# Mutational analysis of a nanobody designed against a plasmid stabilization protein

Target, a plasmid stabilization protein from Pseudomonadota: MSAVHWTDEALACLEELHAHIGSVDPAAAARMIERLLARTRQLPDHPLSGRTVPDYRRADLRELLERPYRIIYRVSPGQIEIITIKHYRQRLPHQPEALARSTDAN

Starting nanobody (VHH): EVQLLESGGGLVQPGGSLRLSCAASGFLVLLYRMSWVRQAPGKGPEWVSGIRSIDDETYYADSVKGRFTISRDNSKNTLYLQMNSLRAEDTAVYYCARGPRRKRPLGIDYRGQGTLVTVSS

The site was largely helical, comprising target D8, L11, A12, L14, E15, H18, I33 and L37, with W6 on a strand. In the starting binder's CDR1, L28 lay against target H18, L30 against target L37, and L31 against target L14 and E15, while Y32 hydrogen-bonded to that glutamate. I54 in CDR2 met target W6, L11 and L37. R101 in CDR3 rested on target L11 and formed a salt bridge with target E15.

All structures and binding effects described here were computed, not measured. Residues are numbered sequentially along each chain, not by an antibody scheme. Each candidate carried mutations in the binder and was compared with the template, the best design up to that point.

## 1. D56G

In the D56G variant, the predicted association with the target was stronger than in the template. Neither aspartate nor glycine at this CDR2 position made a persistent target contact, so contacts did not explain the gain. Altered loop flexibility or the removal of a negative charge may have contributed. D56G was carried forward.

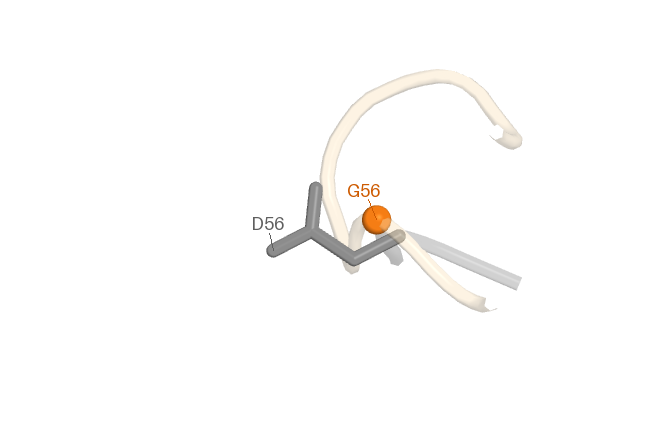
Close-up of D56G, with the old side chain in gray and the new in orange; target residues, blue in other close-ups, are too distant to be drawn. These views use one predicted model apiece and draw its polar contacts as dashes; the discussion ignores those that don't recur across predictions.

## 2. L28V

Following L28V, predicted affinity decreased relative to the template. Valine in CDR1 still lay against target H18, as leucine had. Being shorter and branched closer to the backbone, it may have covered the histidine ring less well. L28 was retained.

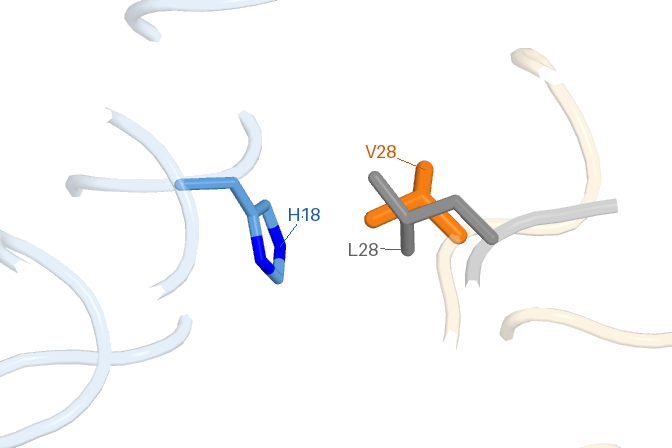
The L28V mutation beside target H18.

## 3. L31N

The L31N candidate fell far short of the template in the predictions. Leucine in CDR1 had rested against target L14 and E15, whereas the asparagine variant could not be placed reliably on the target. A polar amide is costly to strip of water and was probably a poor partner for target L14. The mutation was discarded.

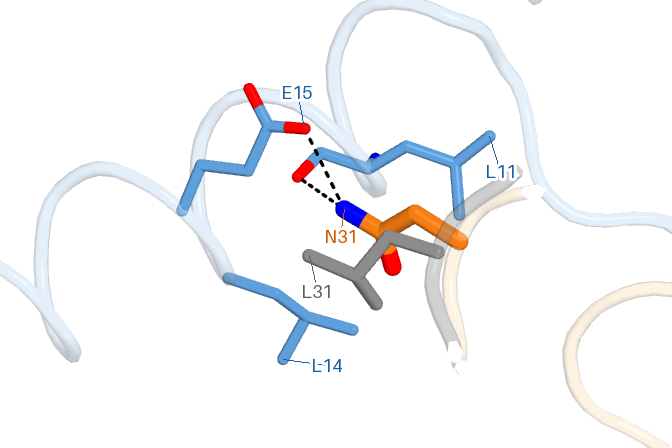
The L31N mutation with target L11, L14 and E15.

## 4. L28T

The L28T variant showed much poorer predicted binding and was dropped. With the CDR1 leucine that met target H18 replaced, no dependable binding arrangement emerged. Threonine resembles valine in shape but bears a hydroxyl in place of a methyl, so its larger penalty suggested that polarity added to the cost of shortening the side chain.

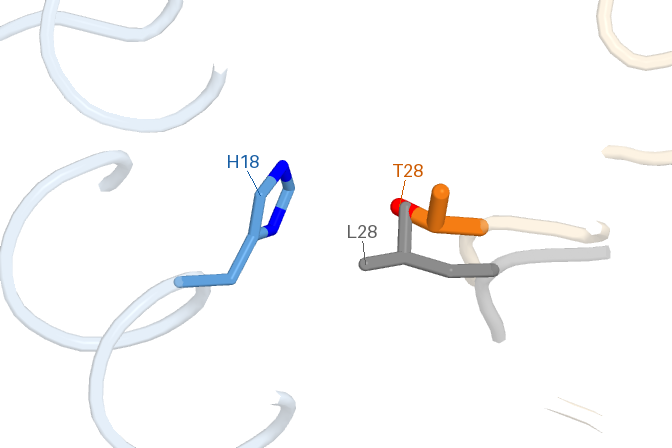
The L28T mutation beside target H18.

## 5. L30K

The L30K variant's modelled affinity appeared far lower than the template's. The CDR1 leucine had contacted target L37, and with lysine the binder's position became uncertain. A charged amine may have been poorly accommodated beside this hydrophobic part of the helix. The template was unchanged.

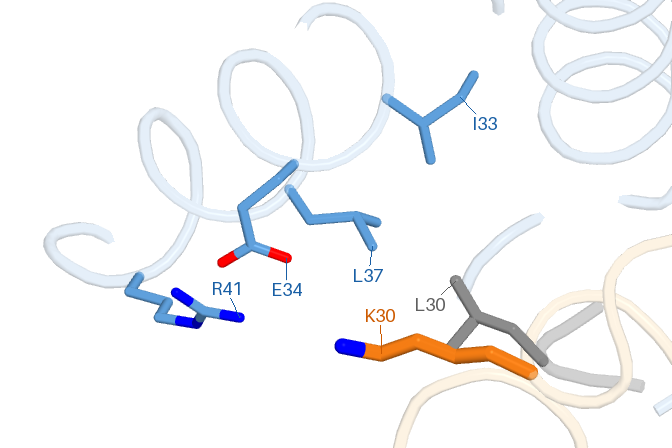
The L30K mutation with target I33, E34, L37 and R41.

## 6. Y32R+R102G

The Y32R+R102G variant was predicted to hold the target more strongly than the template did. In CDR1, a salt bridge from R32 replaced the tyrosine's hydrogen bond to target E15. In CDR3, R102 had paired with target D8 and leaned on target T103, whereas G102 hydrogen-bonded to D8 through its backbone. Binder R101 also exchanged its packing against target L11 for target A12.

Both acidic residues thus kept suitable polar partners, and glycine may have let the backbone approach more closely. Neither mutation was tested alone, and both entered the template.

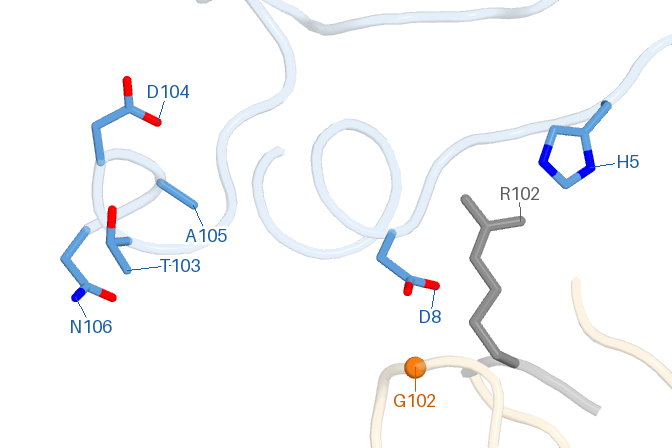
The R102G mutation with target H5, D8, T103, D104, A105 and N106.

## 7. G107P

Computed affinity fell below the template's after G107P. This CDR3 position had no lasting contact with the target before or after, leaving the loss without a direct explanation. Proline may have excluded a loop conformation available to glycine. G107 was kept.

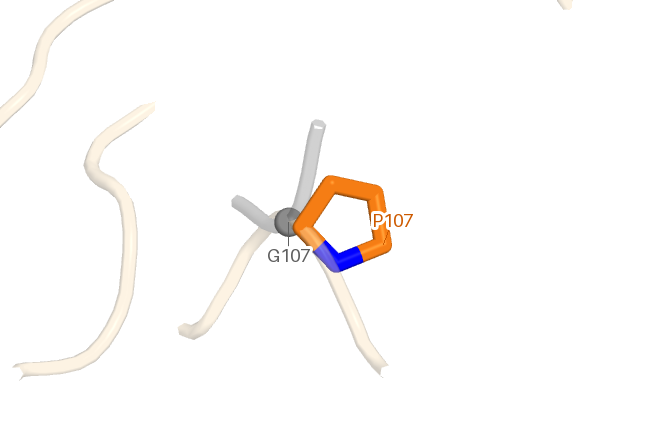
The G107P mutation, with no target residue near enough to be drawn.

## 8. L30F+L31W+I54L

The set L30F+L31W+I54L was predicted to underperform the template by a wide margin. In the template, binder L30 grazed target I33 and L37, L31 met target L14 and E15, and I54 met target W6, L11 and L37. The variant yielded no convincing complex. Aromatic bulk in CDR1 or altered branching in CDR2 could have spoiled the fit, but the effects could not be separated. None was adopted.

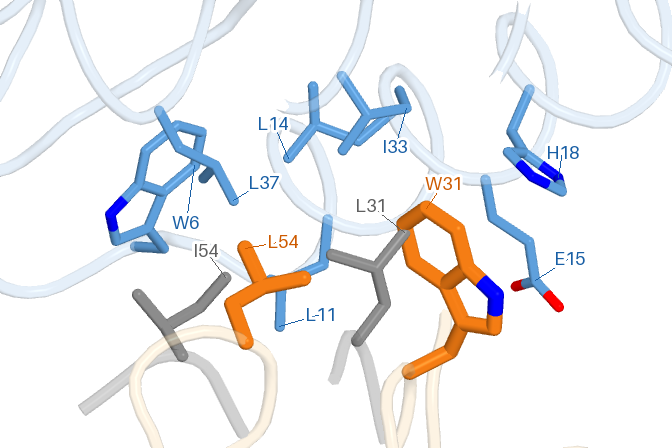
The L31W and I54L mutations with target W6, L11, L14, E15, H18, I33 and L37.

## 9. L30R+L31Y+K103R

The L30R+L31Y+K103R variant showed poorer binding in the model. Binder R30 traded leucine's marginal contact with target I33 and L37 for a salt bridge to target E34. Y31 preserved the packing against target L14 and E15 and also reached target H18, with packing and a hydrogen bond. R103 in CDR3 brushed target D8, whereas lysine had had no stable partner.

However, the binder shifted. Its L28 gained packing and a backbone hydrogen bond with target E15, while its R32 lost the salt bridge to that residue. The new contacts may have come at the expense of overall fit, and the candidate was set aside.

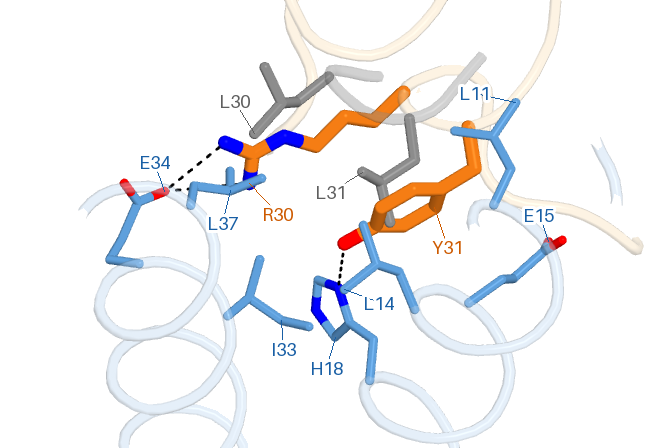
The L30R and L31Y mutations with target L11, L14, E15, H18, I33, E34 and L37.

## 10. S53P

The S53P variant's predicted affinity appeared higher than the template's. Serine in CDR2 had only skimmed target L11, whereas proline packed against it, and binder R33 gained a salt bridge to target D8. The nonpolar ring plausibly suited the leucine better than a hydroxyl did, and it may also have stiffened the loop beside binder I54. S53P joined the template.

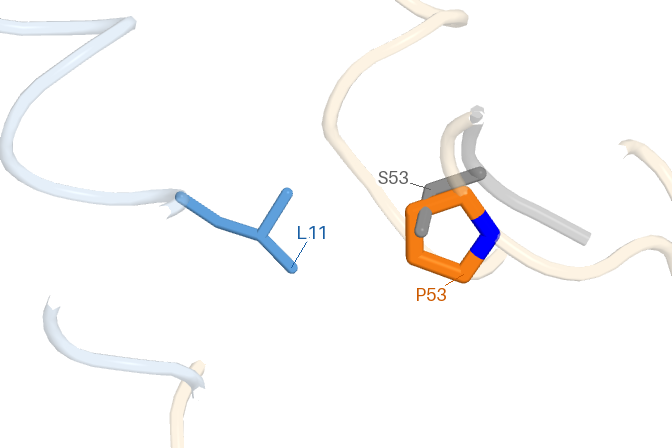
The S53P mutation beside target L11.

## 11. R52T

In the R52T variant, the modelled interaction was about as strong as in the template. Neither residue at this CDR2 position engaged the target consistently. The salt bridge between binder R33 and target D8 disappeared without evident cost, suggesting that it contributed little. R52 was retained.

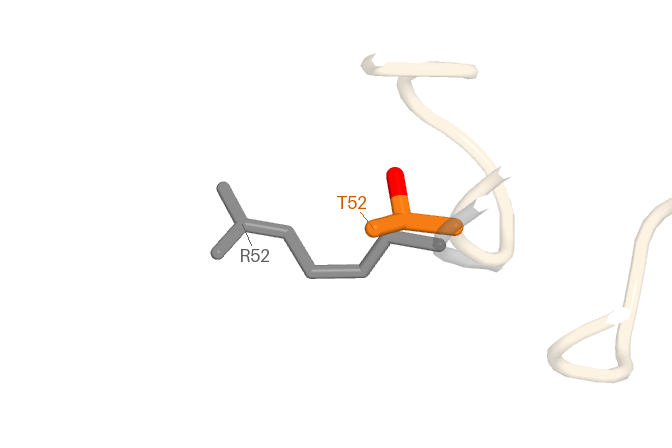
The R52T mutation, with no target residue within drawing range.

## 12. L31N

When L31N was introduced into the updated template, predicted affinity again dropped sharply. Replacing the CDR1 leucine that lay against target L14 and E15 once more left no well-defined complex. The intervening improvements had apparently not relieved the need for nonpolar packing here, and L31 stayed.

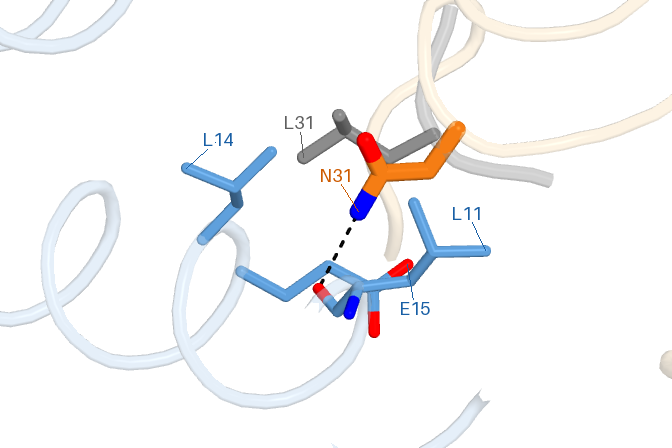
The L31N mutation shown with target L11, L14 and E15.

## 13. R32Y+K103S

The pair R32Y+K103S roughly matched the template in predicted binding. The restored CDR1 tyrosine packed against target E15 as arginine had, with a hydrogen bond in place of the salt bridge. S103 in CDR3 lacked lysine's faint contacts with target D8 and D104. Binder R33 also lost its bridge to target D8, and R101 its contact with target A12. Unless the mutations offset each other, either kind of polar partner seemed adequate for the glutamate. The template was kept.

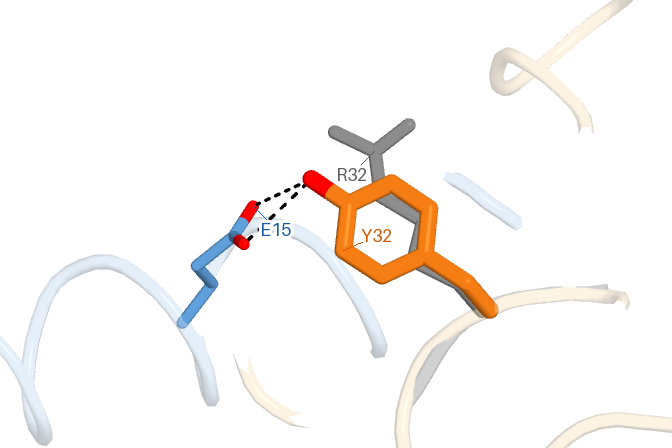
The R32Y mutation beside target E15.

## 14. R33H+I54W

The R33H+I54W variant showed far poorer computed binding and was rejected. R33 in CDR1 had paired with target D8, and I54 in CDR2 had nestled against target W6, L11 and L37. No trustworthy placement was found for the variant. Because the salt bridge had seemed dispensable in candidates 11 and 13, crowding by tryptophan was the likelier cause, although it was not tested separately.

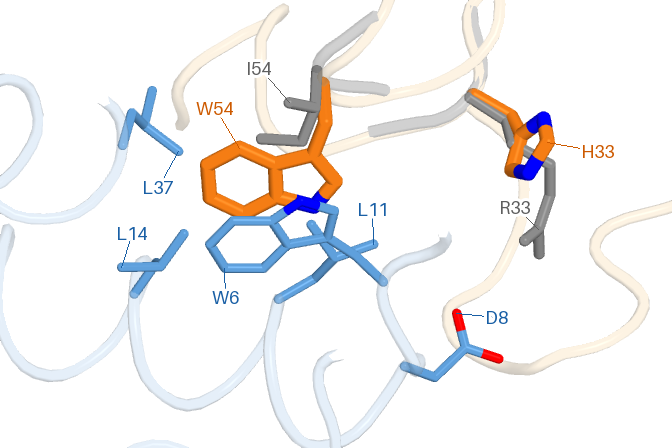
The R33H+I54W variant laid onto the earlier design's pose, with target W6, D8, L11, L14 and L37.

## 15. K103Y

Compared with the template, the K103Y variant appeared to have lower predicted affinity. Lysine in CDR3 had made only glancing contact with target D8 and D104, whereas tyrosine packed against target W6 and hydrogen-bonded to its backbone. These added contacts did not account for the decline, though accommodating the ring may have strained the loop. The mutation was not kept.

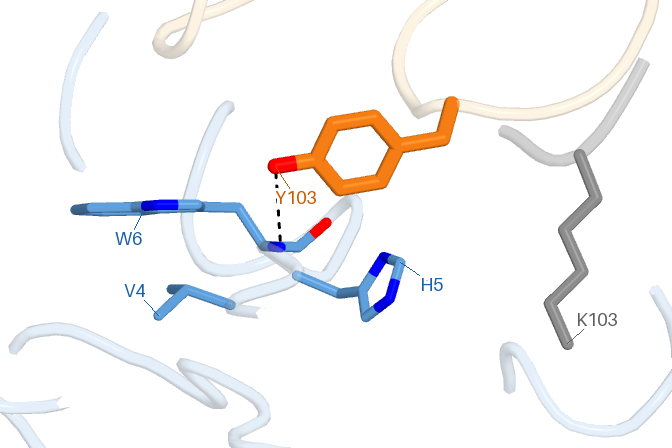
The K103Y mutation with target V4, H5 and W6, the old binder laid onto the new pose.

## 16. R32Y+D55S+K103G

In the R32Y+D55S+K103G variant, attachment to the target was predicted to be stronger than in the template. Y32 again replaced the salt bridge to target E15 with a hydrogen bond and maintained the packing. Position 55 in CDR2 had no regular target partner in either form, and G103 gave up lysine's light contacts with target D8 and D104. Binder R33 and R101 lost their respective contacts with target D8 and A12.

Candidate 13 had shown the same contact changes without a gain, which pointed to D55S, glycine at 103, or both. Less negative charge near an acidic site, or a more pliable CDR3, may have helped. All three mutations were carried forward.

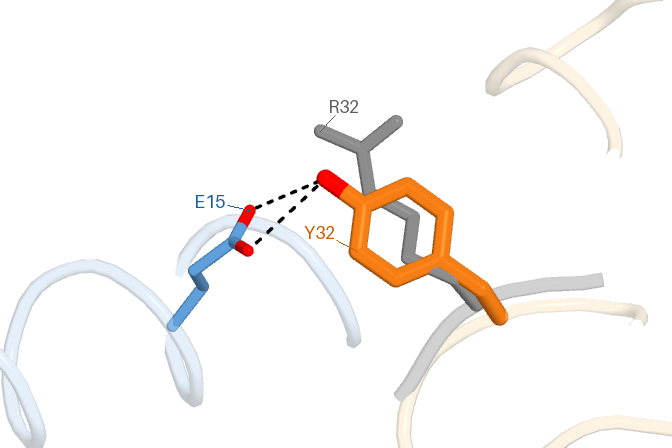
The R32Y mutation shown with target E15.

## 17. L28P+I54M

Following L28P+I54M, predicted affinity decreased greatly from that of the template. P28 in CDR1 contacted target E15 as well as H18, while M54 in CDR2 kept target L11 and L37 but lost W6. The binder moved, so that its L30 packed against target I33 and L37 and its N74 hydrogen-bonded to target E34. Meanwhile, P53 left target L11, and both R101 and G102 lost their contacts with target D8.

The gains on one side of the site apparently failed to repay the losses on the other. Either mutation could have been responsible, and neither was retained.

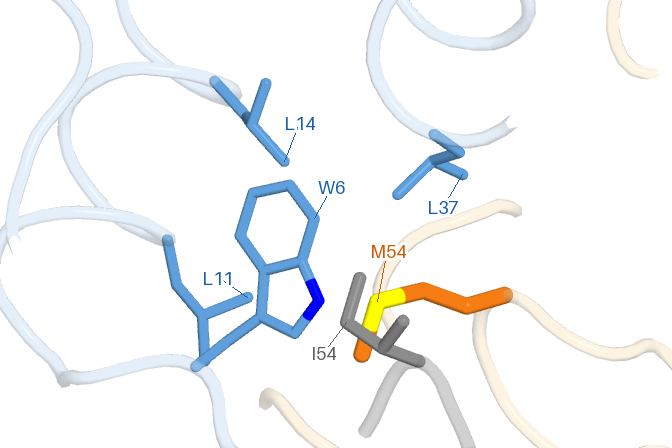
The I54M mutation with target W6, L11, L14 and L37.

## 18. P53W

The P53W candidate was predicted to trail the template badly. Proline in CDR2 had sat against target L11, and with tryptophan no reliable binding orientation was obtained. The indole was probably too large for this space, and proline's backbone restraint was lost as well. P53 remained.

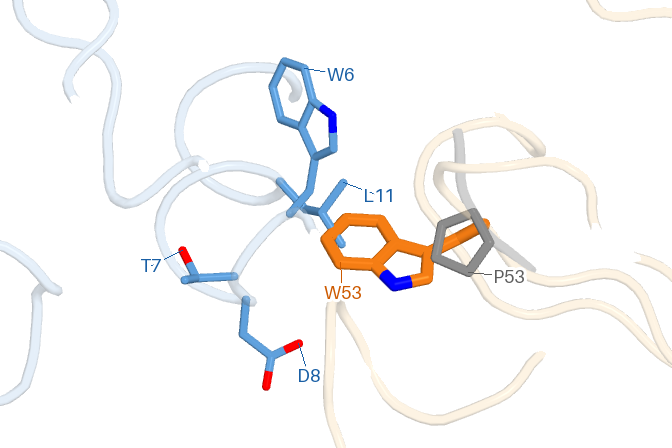
The P53W variant laid onto the earlier design's pose, with target W6, T7, D8 and L11.

## 19. R52K

The R52K variant showed essentially unchanged predicted binding. Lysine preserved the positive charge and, like arginine, formed no sustained target contact. Together with R52T, this suggested that the interface depended little on this CDR2 side chain. The template was retained.

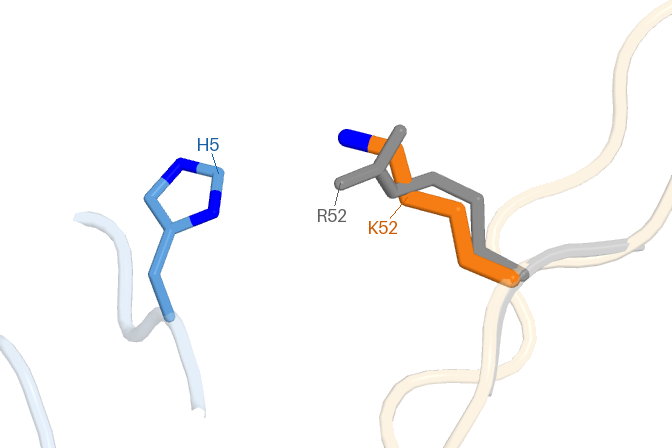
The R52K mutation with target H5.

## Final design and preferences of the target

The best design overall was candidate 16: EVQLLESGGGLVQPGGSLRLSCAASGFLVLLYRMSWVRQAPGKGPEWVSGIRPISGETYYADSVKGRFTISRDNSKNTLYLQMNSLRAEDTAVYYCARGPRGGRPLGIDYRGQGTLVTVSS

It differed from the start by S53P+D55S+D56G+R102G+K103G, position 32 having returned to tyrosine. Its predicted binding was far better than that of the starting nanobody, and its interface was modelled with confidence.

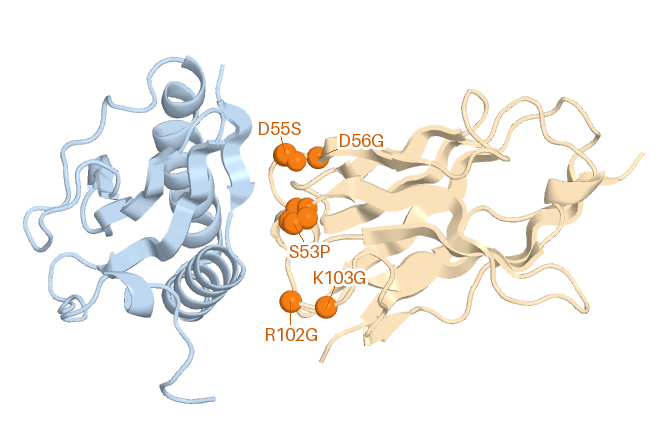
The final complex, with the target in pale blue, the binder in pale orange and the side chains that differ from the start as orange spheres.

The predictions favored aliphatic binder residues of moderate size at the core of the interface: L28 on target H18, L31 on target L14 and E15, P53 on target L11, and I54 on target W6, L11 and L37. They also favored polar partners for the target's acidic residues. Target E15 was served by binder R101 and by tyrosine or arginine at position 32, and target D8 by the backbone of G102, with R101 packed alongside. Small, uncharged residues at binder positions 55, 56, 102 and 103 accompanied gains, although only D56G was tested alone. Position 52 tolerated both threonine and lysine.

The predictions disfavored valine or threonine at binder position 28, lysine at 30, asparagine at 31, tryptophan at 53, tyrosine at 103 and proline at 107. Every combination that replaced I54 or placed an aromatic residue at 31 also lost ground. Additional contacts did not ensure a gain, and both candidates in which the binder shifted across the site fared worse than their templates.